Designing a nanobody against pyridoxal phosphate homeostasis protein

The target, pyridoxal phosphate homeostasis protein: MWKAGSMSAELGIGFALRAVNERVQQAVARRPRELPAIQPRLVAVSKTKPADMVIEAYNHGQRIFGENYVRVLFQTALILSSCPEIKWHFIGHLQKQNVNKLMAVPNLFMLETVDSMKLADKVNSSWQKKGSPERLKVMVQVNTSGEESKHGLLPSETVAMVEHVKAKCPSLEFVGLMTIGSFGHDLSQGPNPDFQVLVSLREELCQKLHIPVDQVELSMGMSVDFQHAIEVGSTNVRIGSTIFGERDYSKKAALDKPTAELKAPVEMAQAH

The starting nanobody, numbered sequentially along its chain: EVQLVESGGGLVQAGGSLRLSCVASGITIEDDVLAWYRQPPGNERDWVATIWDDLSGSADSVKGRFTVSRDNAKNTLYLQMNSLEPEDTATYYCWDADSMIWGQGTLVTVSS

Backbone model:
């Protein structure tokens, strides 16, 4: 038995990553053949976790990570120079005054939360002025639940937004649509309606703009529902607590847990 | 007019040191994200180091050898380069991300 405390997060994170990747593949195997055959991207959401946990996940093969706040992303990214293949997704709400700072993040790979033409224009101009040889990958965030407190475009505004990005933002590469959706959907009541809205919106978008469906990604699904999201068409899942754990003030050690693949208590990926 | 002017480049033998300076005018850099990039001959521009407020970091290839710092009173960003190697040969650029302004560059040549 281990003494001096629990096994390190390294033991837990490596195991958690393998378990999550297996569950991703199980969900891919259950996905209807009519949906695009895209291997889903796993975004490990590090949010306020210490940088050593990010390094541990990287050492187990994870390359794609997500963060909600520009300053937190800098705190982590600047000390992770030993992780040169890291690919950062910014998945938080991006205010215009923070755009230029975000563009300076080393290894910024994708902005998932473009939610206005003004923001897209600012991001495009800033990325152009930075002079990077490749376009910045962006997703358009959609408010699929209709809750006024949520960020994202109305579904009815989305086609025009994507058209604007493709026509007016040459430094940006449109990759797909993103939603957080409403919290607390009970899957025993049927498919997640937010995911259904996003799937339908992709079909509408592709038809109107003549884009192959397999070229438009869907970023939806988090720790509690990512398998369902993949089964209905997600190509990008944002998983935090299932990989990095949550605070457990009452537990001693997890050394002898027999099975832990289905423990996904909290997902913290949000767009504020 | 807003300008960033790099200086301190030159020819140095492997193992030597240089200190690069980047003086800003027309803007105050105190709260800005500031960075050094370098462009080796025939290659793309690579990130070297960044400083923002109390946060700083550098690329793995220069970690432990290069240190970024700033002097707000002089409105100046610095790059201290120690233990220079021939692979460090490049034009070094100062960048203020908040204003999206690049300097003109200063050439560093490290001879073997």
């Amino acid at each position: 038995m281990w003494k001096a405390g629990s096994m390190s997060a390294e033991l837990g994170i490596g195991f958690a990553l393998r378990a999550v990747n297996e569950r991703v593949q199980q969900a891919v195997a259950r996905r209807p053949r009519e949906l695009p055959a895209i291997q889903p991207r796993l975004v490990a959401v590090s949010k306020t976790k210490p940088a050593d946990m990010v390094i541990e996940a990287y050492n187990h093969g994870q390359r794609i990570f997500g963060e909600n706040y520009v300053r937190v992303l800098f705190q982590t990214a600047l000390i992770l120079s030993s992780c040169p293949e890291i690919k950062w997704h910014f998945i938080g709400h991006l205010q215009k005054q923070n755009v230029n700072k975000l563009m300076a993040v080393p290894n910024l790979f994708m902005l998932e939360t473009v939610d206005s033409m003004k923001l897209a224009d600012k991001v495009n101009s800033s990325w152009q002025k930075k002079g990077s040889p490749e376009r910045l990958k962006v997703m358009v965030q959609v408010n699929t639940s209709g809750e006024e407190s949520k960020h994202g475009l109305l579904p009815s505004e989305t086609v025009a937004m994507v058209e604007h990005v493709k026509a007016k933002c040459p430094s940006l590469e449109f990759v797909g649509l993103m939603t957080i959706g409403s919290f607390g959907h009970d899957l025993s009541q049927g498919p997640n309606p937010d995911f259904q809205v996003l799937v339908s919106l992709r079909e509408e978008l592709c038809q109107k703009l003549h884009i192959p469906v397999d070229q438009v990604e869907l970023s939806m699904g988090m720790s509690v529902d990512f398998q369902h999201a993949i089964e209905v068409g997600s190509t990008n899942v944002r998983i935090g607590s299932t990989i990095f754990g949550e605070r457990d003030y009452s537990k001693k050690a997890a050394l002898d847990k027999p099975t832990a693949e289905l423990k996904a208590p909290v997902e913290m990926a949000q767009a504020h | 007019e807003v300008q960033l002017v790099e200086s301190g480049g030159g020819l140095v033998q492997a193992g030597g040191s240089l200190r690069l300076s980047c003086v800003a005018s027309g803007i105050t850099i105190e709260d800005d994200v500031l960075a050094w990039y370098r462009q080796p001959p025939g290659n793309e521009r690579d990130w070297v180091a960044t400083i923002w407020d109390d946060l700083s970091g550098s690329a793995d290839s220069v970690k432990g050898r290069f240190t970024v710092s700033r002097d707000n009173a002089k409105n100046t960003l610095y790059l201290q380069m120690n233990s220079l190697e021939p692979e460090d040969t490049a034009t070094y650029y100062c960048w203020d991300a908040d204003s999206m302004i690049w300097g003109q560059g200063t050439l560093v040549t490290v001879s073997s």

All structures and binding effects described here came from computation, not experiment.

The first variant combined D31Y in CDR1 with D98Y in CDR3. Binder D31 had hydrogen-bonded through its backbone to target K101, while D98 made a salt bridge to that lysine and a backbone hydrogen bond to target N100. The pair was predicted to destabilize the complex severely, and no reliable pose emerged. Tyrosine cannot supply the charge for a salt bridge, which may have contributed.

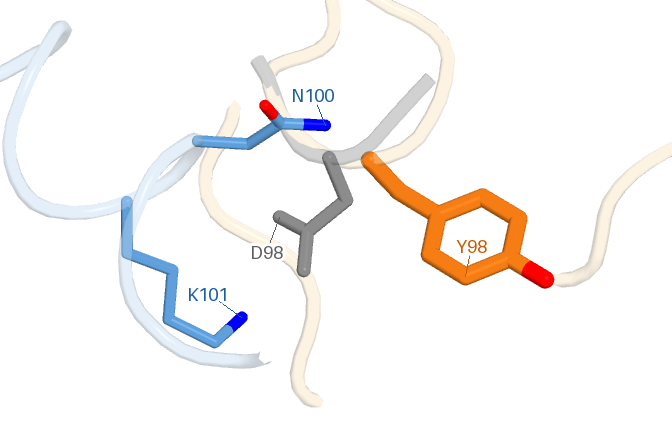
D98Y overlaid on the earlier pose near target N100 and K101, with the old side chain gray, the new one orange and target residues blue. Here and below, any dashes link polar atoms that lie close in one sampled model; the text goes by what most predictions agree on, which may be fewer bonds.

V33D and L55I came next. Binder V33, in CDR1, had packed against target F74 and K101, and L55, in CDR2, against R71, F74 and Q75. Strong destabilization was predicted, with no dependable pose. Burying an aspartate against a phenylalanine ring was probably costly, though L55I could have shared the blame.

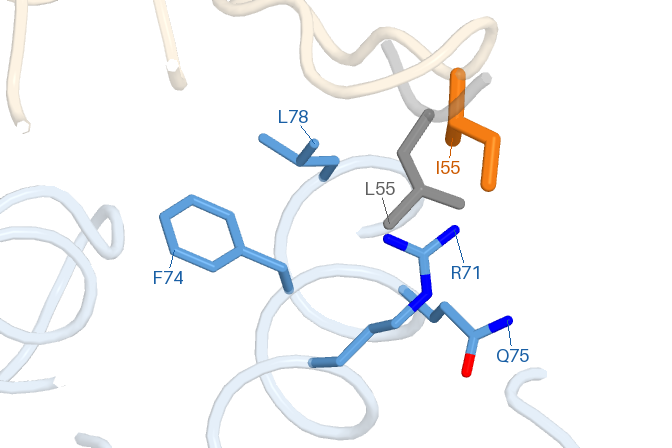
L55I overlaid on the earlier pose near target R71, F74, Q75 and L78.

D31E and V33T changed the CDR1 residues that met target K101, with V33 also touching F74. These were predicted to destabilize the complex greatly. Binder T33 kept the F74 contact and hydrogen-bonded to K101, but E31 only grazed the lysine and L55 left F74. The new hydrogen bond apparently did not make up for the lost backbone bond and a more polar neighbor for F74.

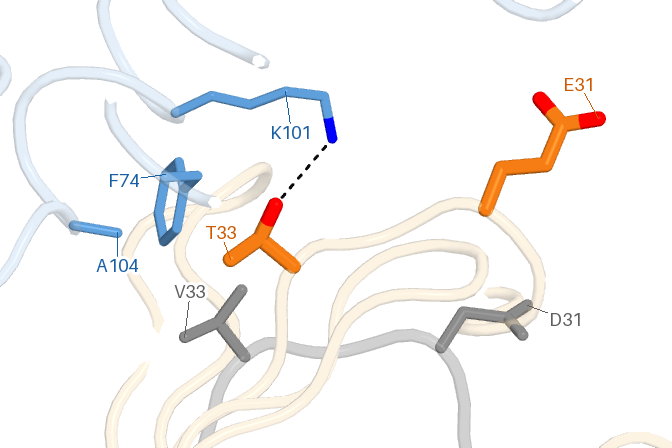
V33T and D31E beside target F74, K101 and A104.

Another variant carried V33I, D53E and W95F. Binder V33 had rested on target F74 and K101, D53 in CDR2 had paired with R71, and W95 in CDR3 had lain against A104 and K130. The combination was predicted to stabilize the complex and became the working design. I33 and E53 preserved their predecessors' contacts, while F95 made no lasting one and framework W102 picked up target K130. Binder L55 lost R71 and F74, and D98 kept its salt bridge but no longer packed on K101. Isoleucine may have filled the space by F74 better, though no mutation could be credited alone.

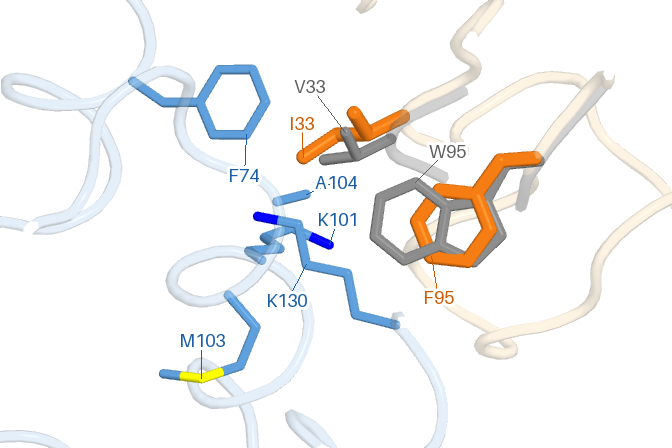
V33I and W95F with target F74, K101, A104 and K130.

E53D, D98S and M100Y were then combined. Binder E53 and D98 had formed salt bridges with target R71 and K101, and M100, in CDR3, had nestled among target N100, M103, S126, K129 and K130. The variant was predicted to destabilize the complex heavily and had no trustworthy pose. Aspartate at 53 had served in the starting design, so suspicion fell on the lost charge at 98 and the rigid ring at 100.

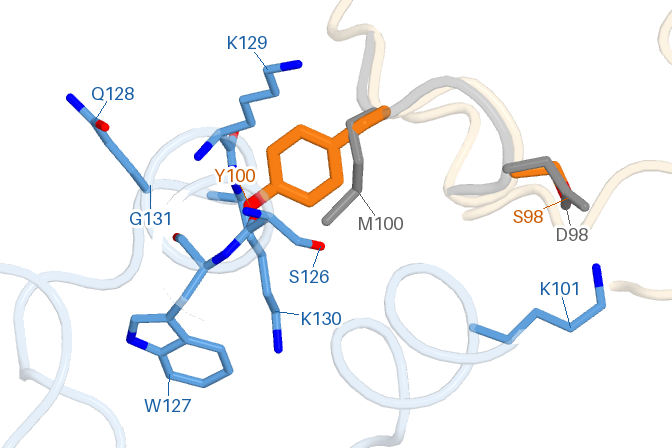
M100Y and D98S overlaid on the earlier pose near target K101, S126, K129 and K130.

A97H and M100R both altered CDR3, where A97 had brushed target N100 and A104, and binder M100 had reached K129 and K130. A large destabilization was predicted, again without a credible pose. Arginine may have been repelled by those lysines, and the part played by histidine was unclear.

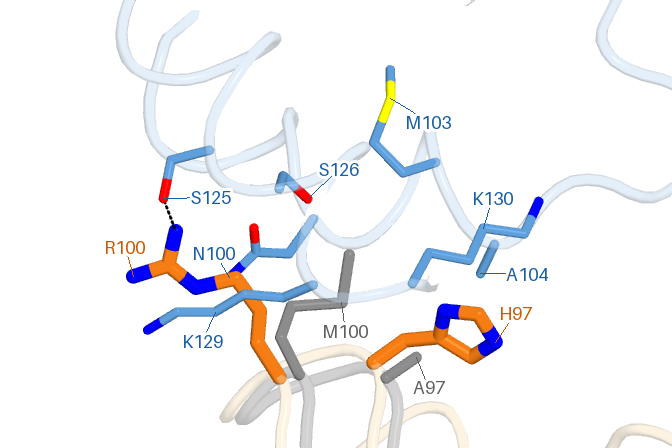
M100R and A97H near target N100, M103, A104, K129 and K130.

In CDR2, L55V and G57N replaced a leucine lying against target Q75 and a glycine just touching L78. They were predicted to destabilize the complex. Binder V55 shifted to L78, while N57 packed there too and hydrogen-bonded to S81 and the backbone of L78 and I79. Binder W52 gained Q75, but W47 lost P106. The added bonds did not explain the decline, which may have reflected a displaced loop.

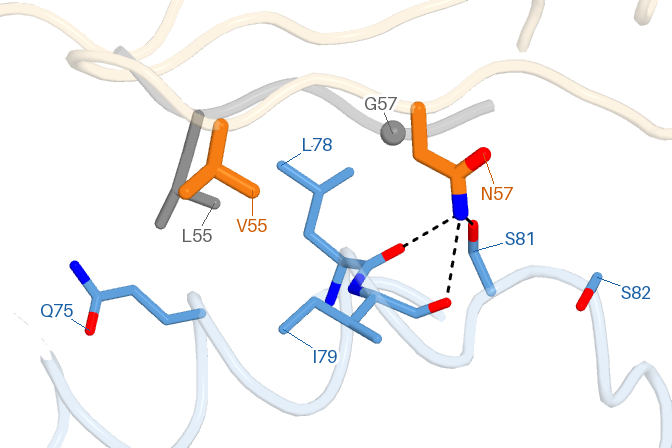
G57N and L55V beside target Q75, L78, I79 and S81.

I33Y, G57L and M100E changed the binder residues facing target F74 and K101, L78, and the patch around M103 and K129, respectively. Together they were predicted to destabilize the complex sharply, and no pose could be trusted. Crowding at 33 or 57 was plausible, as was the cost of burying a charge at 100, even near lysines.

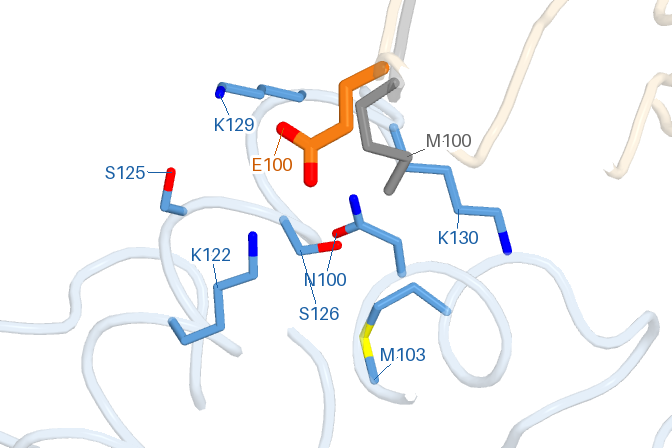
M100E overlaid on the earlier pose near target N100, M103, K129 and K130.

The next variant paired D32N, at a CDR1 position with no stable target contact, with A97G, where alanine had grazed target N100 and A104. Stabilization of the complex was predicted, and this became the working design. Binder N32 stayed out of contact and G97 also brushed K101, while W52 lost K101 and M100 lost M103. The contacts offered no clear explanation, although glycine might have let CDR3 settle more comfortably.

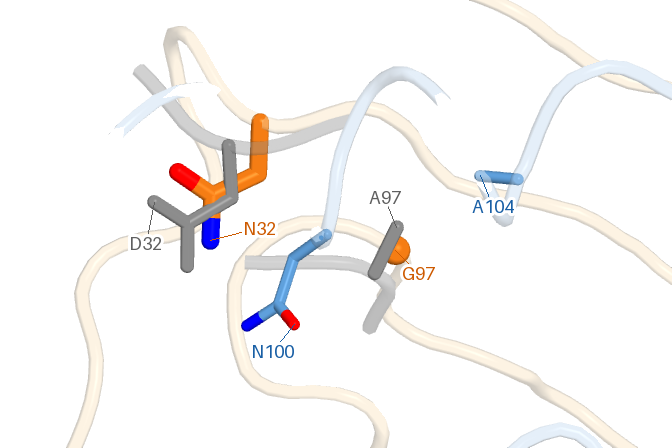
A97G and D32N with target N100 and A104.

I33M and S99T followed. Binder I33 had packed on target F74 and K101, and S99, in CDR3, had only skimmed N100. This pair was predicted to destabilize the complex. M33 kept F74 but traded K101 for A104, W52 regained K101, and T99 remained peripheral. Flexible methionine perhaps fitted less snugly than a compact, branched side chain.

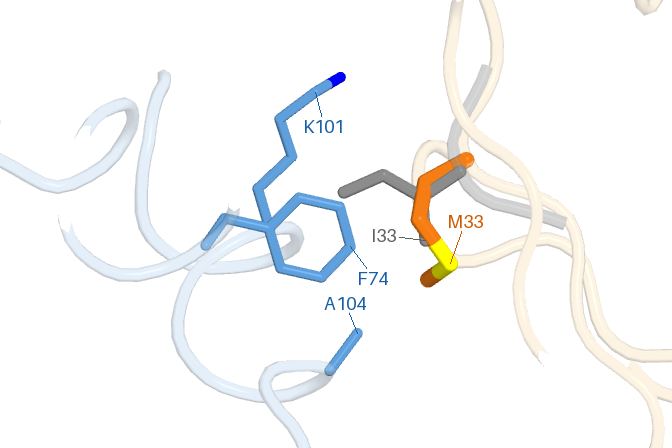
I33M beside target F74, K101 and A104.

I33V, T50K and G97H were tried together. Binder I33 had contacted target F74 and K101, T50 in CDR2 had lain on F74 and L78, and G97 had grazed N100, K101 and A104. The predicted stability was essentially unchanged, so the working design stood. V33 added A104, H97 packed on A104 and K130, and K50 touched F74 and P106 while hydrogen-bonding to the A104 backbone. Other contacts were gained, but binder E44 lost P133 and M100 lost K130, so the changes may have canceled out. The tolerance of histidine here pointed toward M100R in the earlier A97H variant.

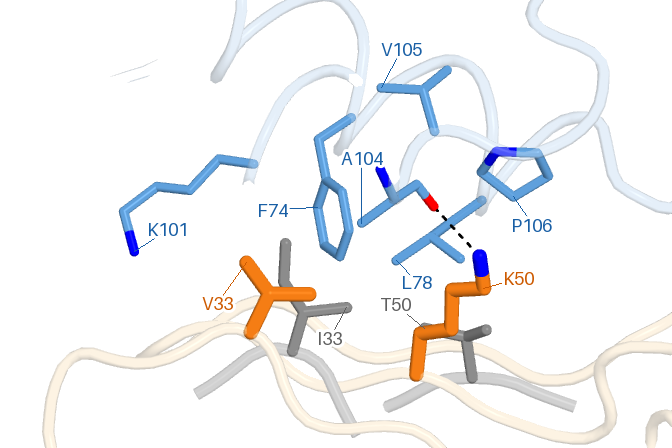
T50K and I33V among target F74, L78, K101, A104 and P106.

T50R, G57F and M100L replaced a threonine on target F74 and L78, a glycine skimming L78 and S81, and a methionine against N100, K129 and K130. The set was predicted to destabilize the complex markedly and yielded no reliable pose. Since lysine had been accommodated at binder position 50, the bulky ring at 57 or the branched leucine at 100 seemed likelier causes, though arginine was not excluded.

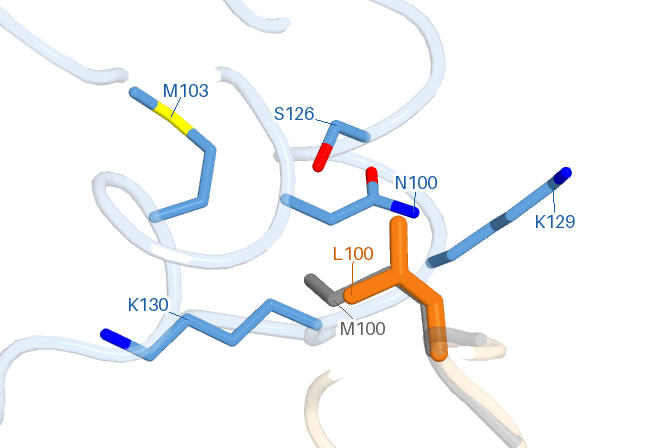
M100L overlaid on the earlier pose near target N100, M103, K129 and K130.

I29V and S99N changed a CDR1 residue with no persistent target contact and a CDR3 residue just touching target N100. They were predicted to stabilize the complex and were carried into the working design. Neither position gained contacts, but binder M100 now packed on target M103 and A104. The benefit may have been indirect, through better seating of the methionine.

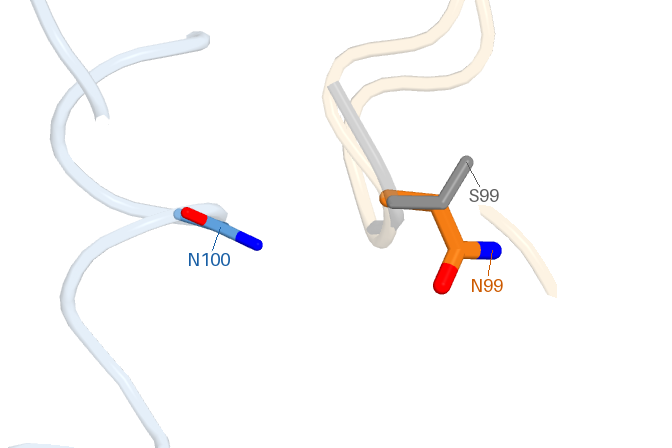
S99N beside target N100.

I33L and G57T altered the isoleucine against target F74 and K101 and the glycine near L78 and S81. The prediction was a pronounced destabilization of the complex. Binder L33, like methionine before it, exchanged K101 for A104. T57 packed on L78 and hydrogen-bonded to S81, but D60 lost P84 and M100 lost A104. Leucine's different branching, or a side chain in place of glycine, may have nudged the binder out of position.

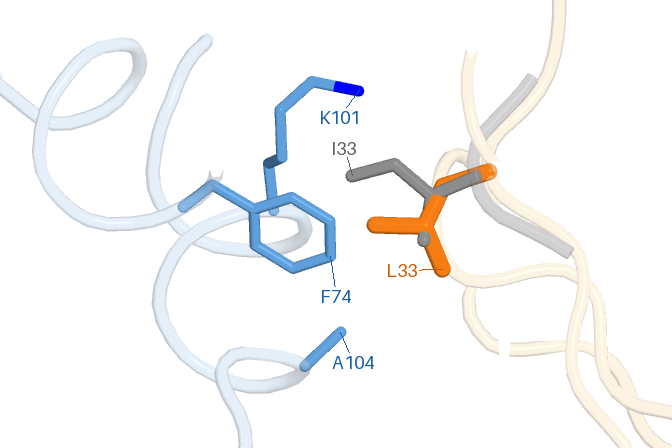
I33L beside target F74, K101 and A104.

The best design overall carried I29V, D32N, V33I, D53E, W95F, A97G and S99N. It had a confidently modelled interface and was predicted to form a much more stable complex than the starting nanobody.

Its sequence: EVQLVESGGGLVQAGGSLRLSCVASGITVEDNILAWYRQPPGNERDWVATIWEDLSGSADSVKGRFTVSRDNAKNTLYLQMNSLEPEDTATYYCFDGDNMIWGQGTLVTVSS

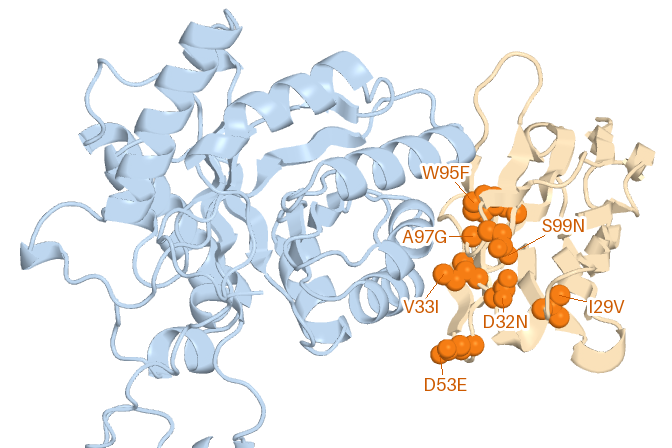
The final complex, with the target pale blue, the binder pale orange and the side chains that differ from the start as orange spheres.

The predictions favored a binder that covered target F74 and L78 and paired acids with the nearby basic residues. Binder position 33, against F74 and K101, did best with isoleucine or valine, nonpolar side chains that branch close to the backbone. Binder E53 paired with target R71 and D98 with K101, while flexible, uncharged M100 lay among target N100, M103, A104, K129 and K130. Binder T50 and W52 completed the packing around F74, L55 covered Q75, and framework W47 and W102 reached P106 and the K129–K130 pair.

The predictions disfavored polar, aromatic or differently shaped side chains at binder position 33, loss of the acid at 98, and every replacement tried for G57 or M100. These mutations always came with others, so each preference remains an inference. Extra hydrogen bonds were no guarantee of predicted stability, and the gains came from modest changes that preserved the main contacts.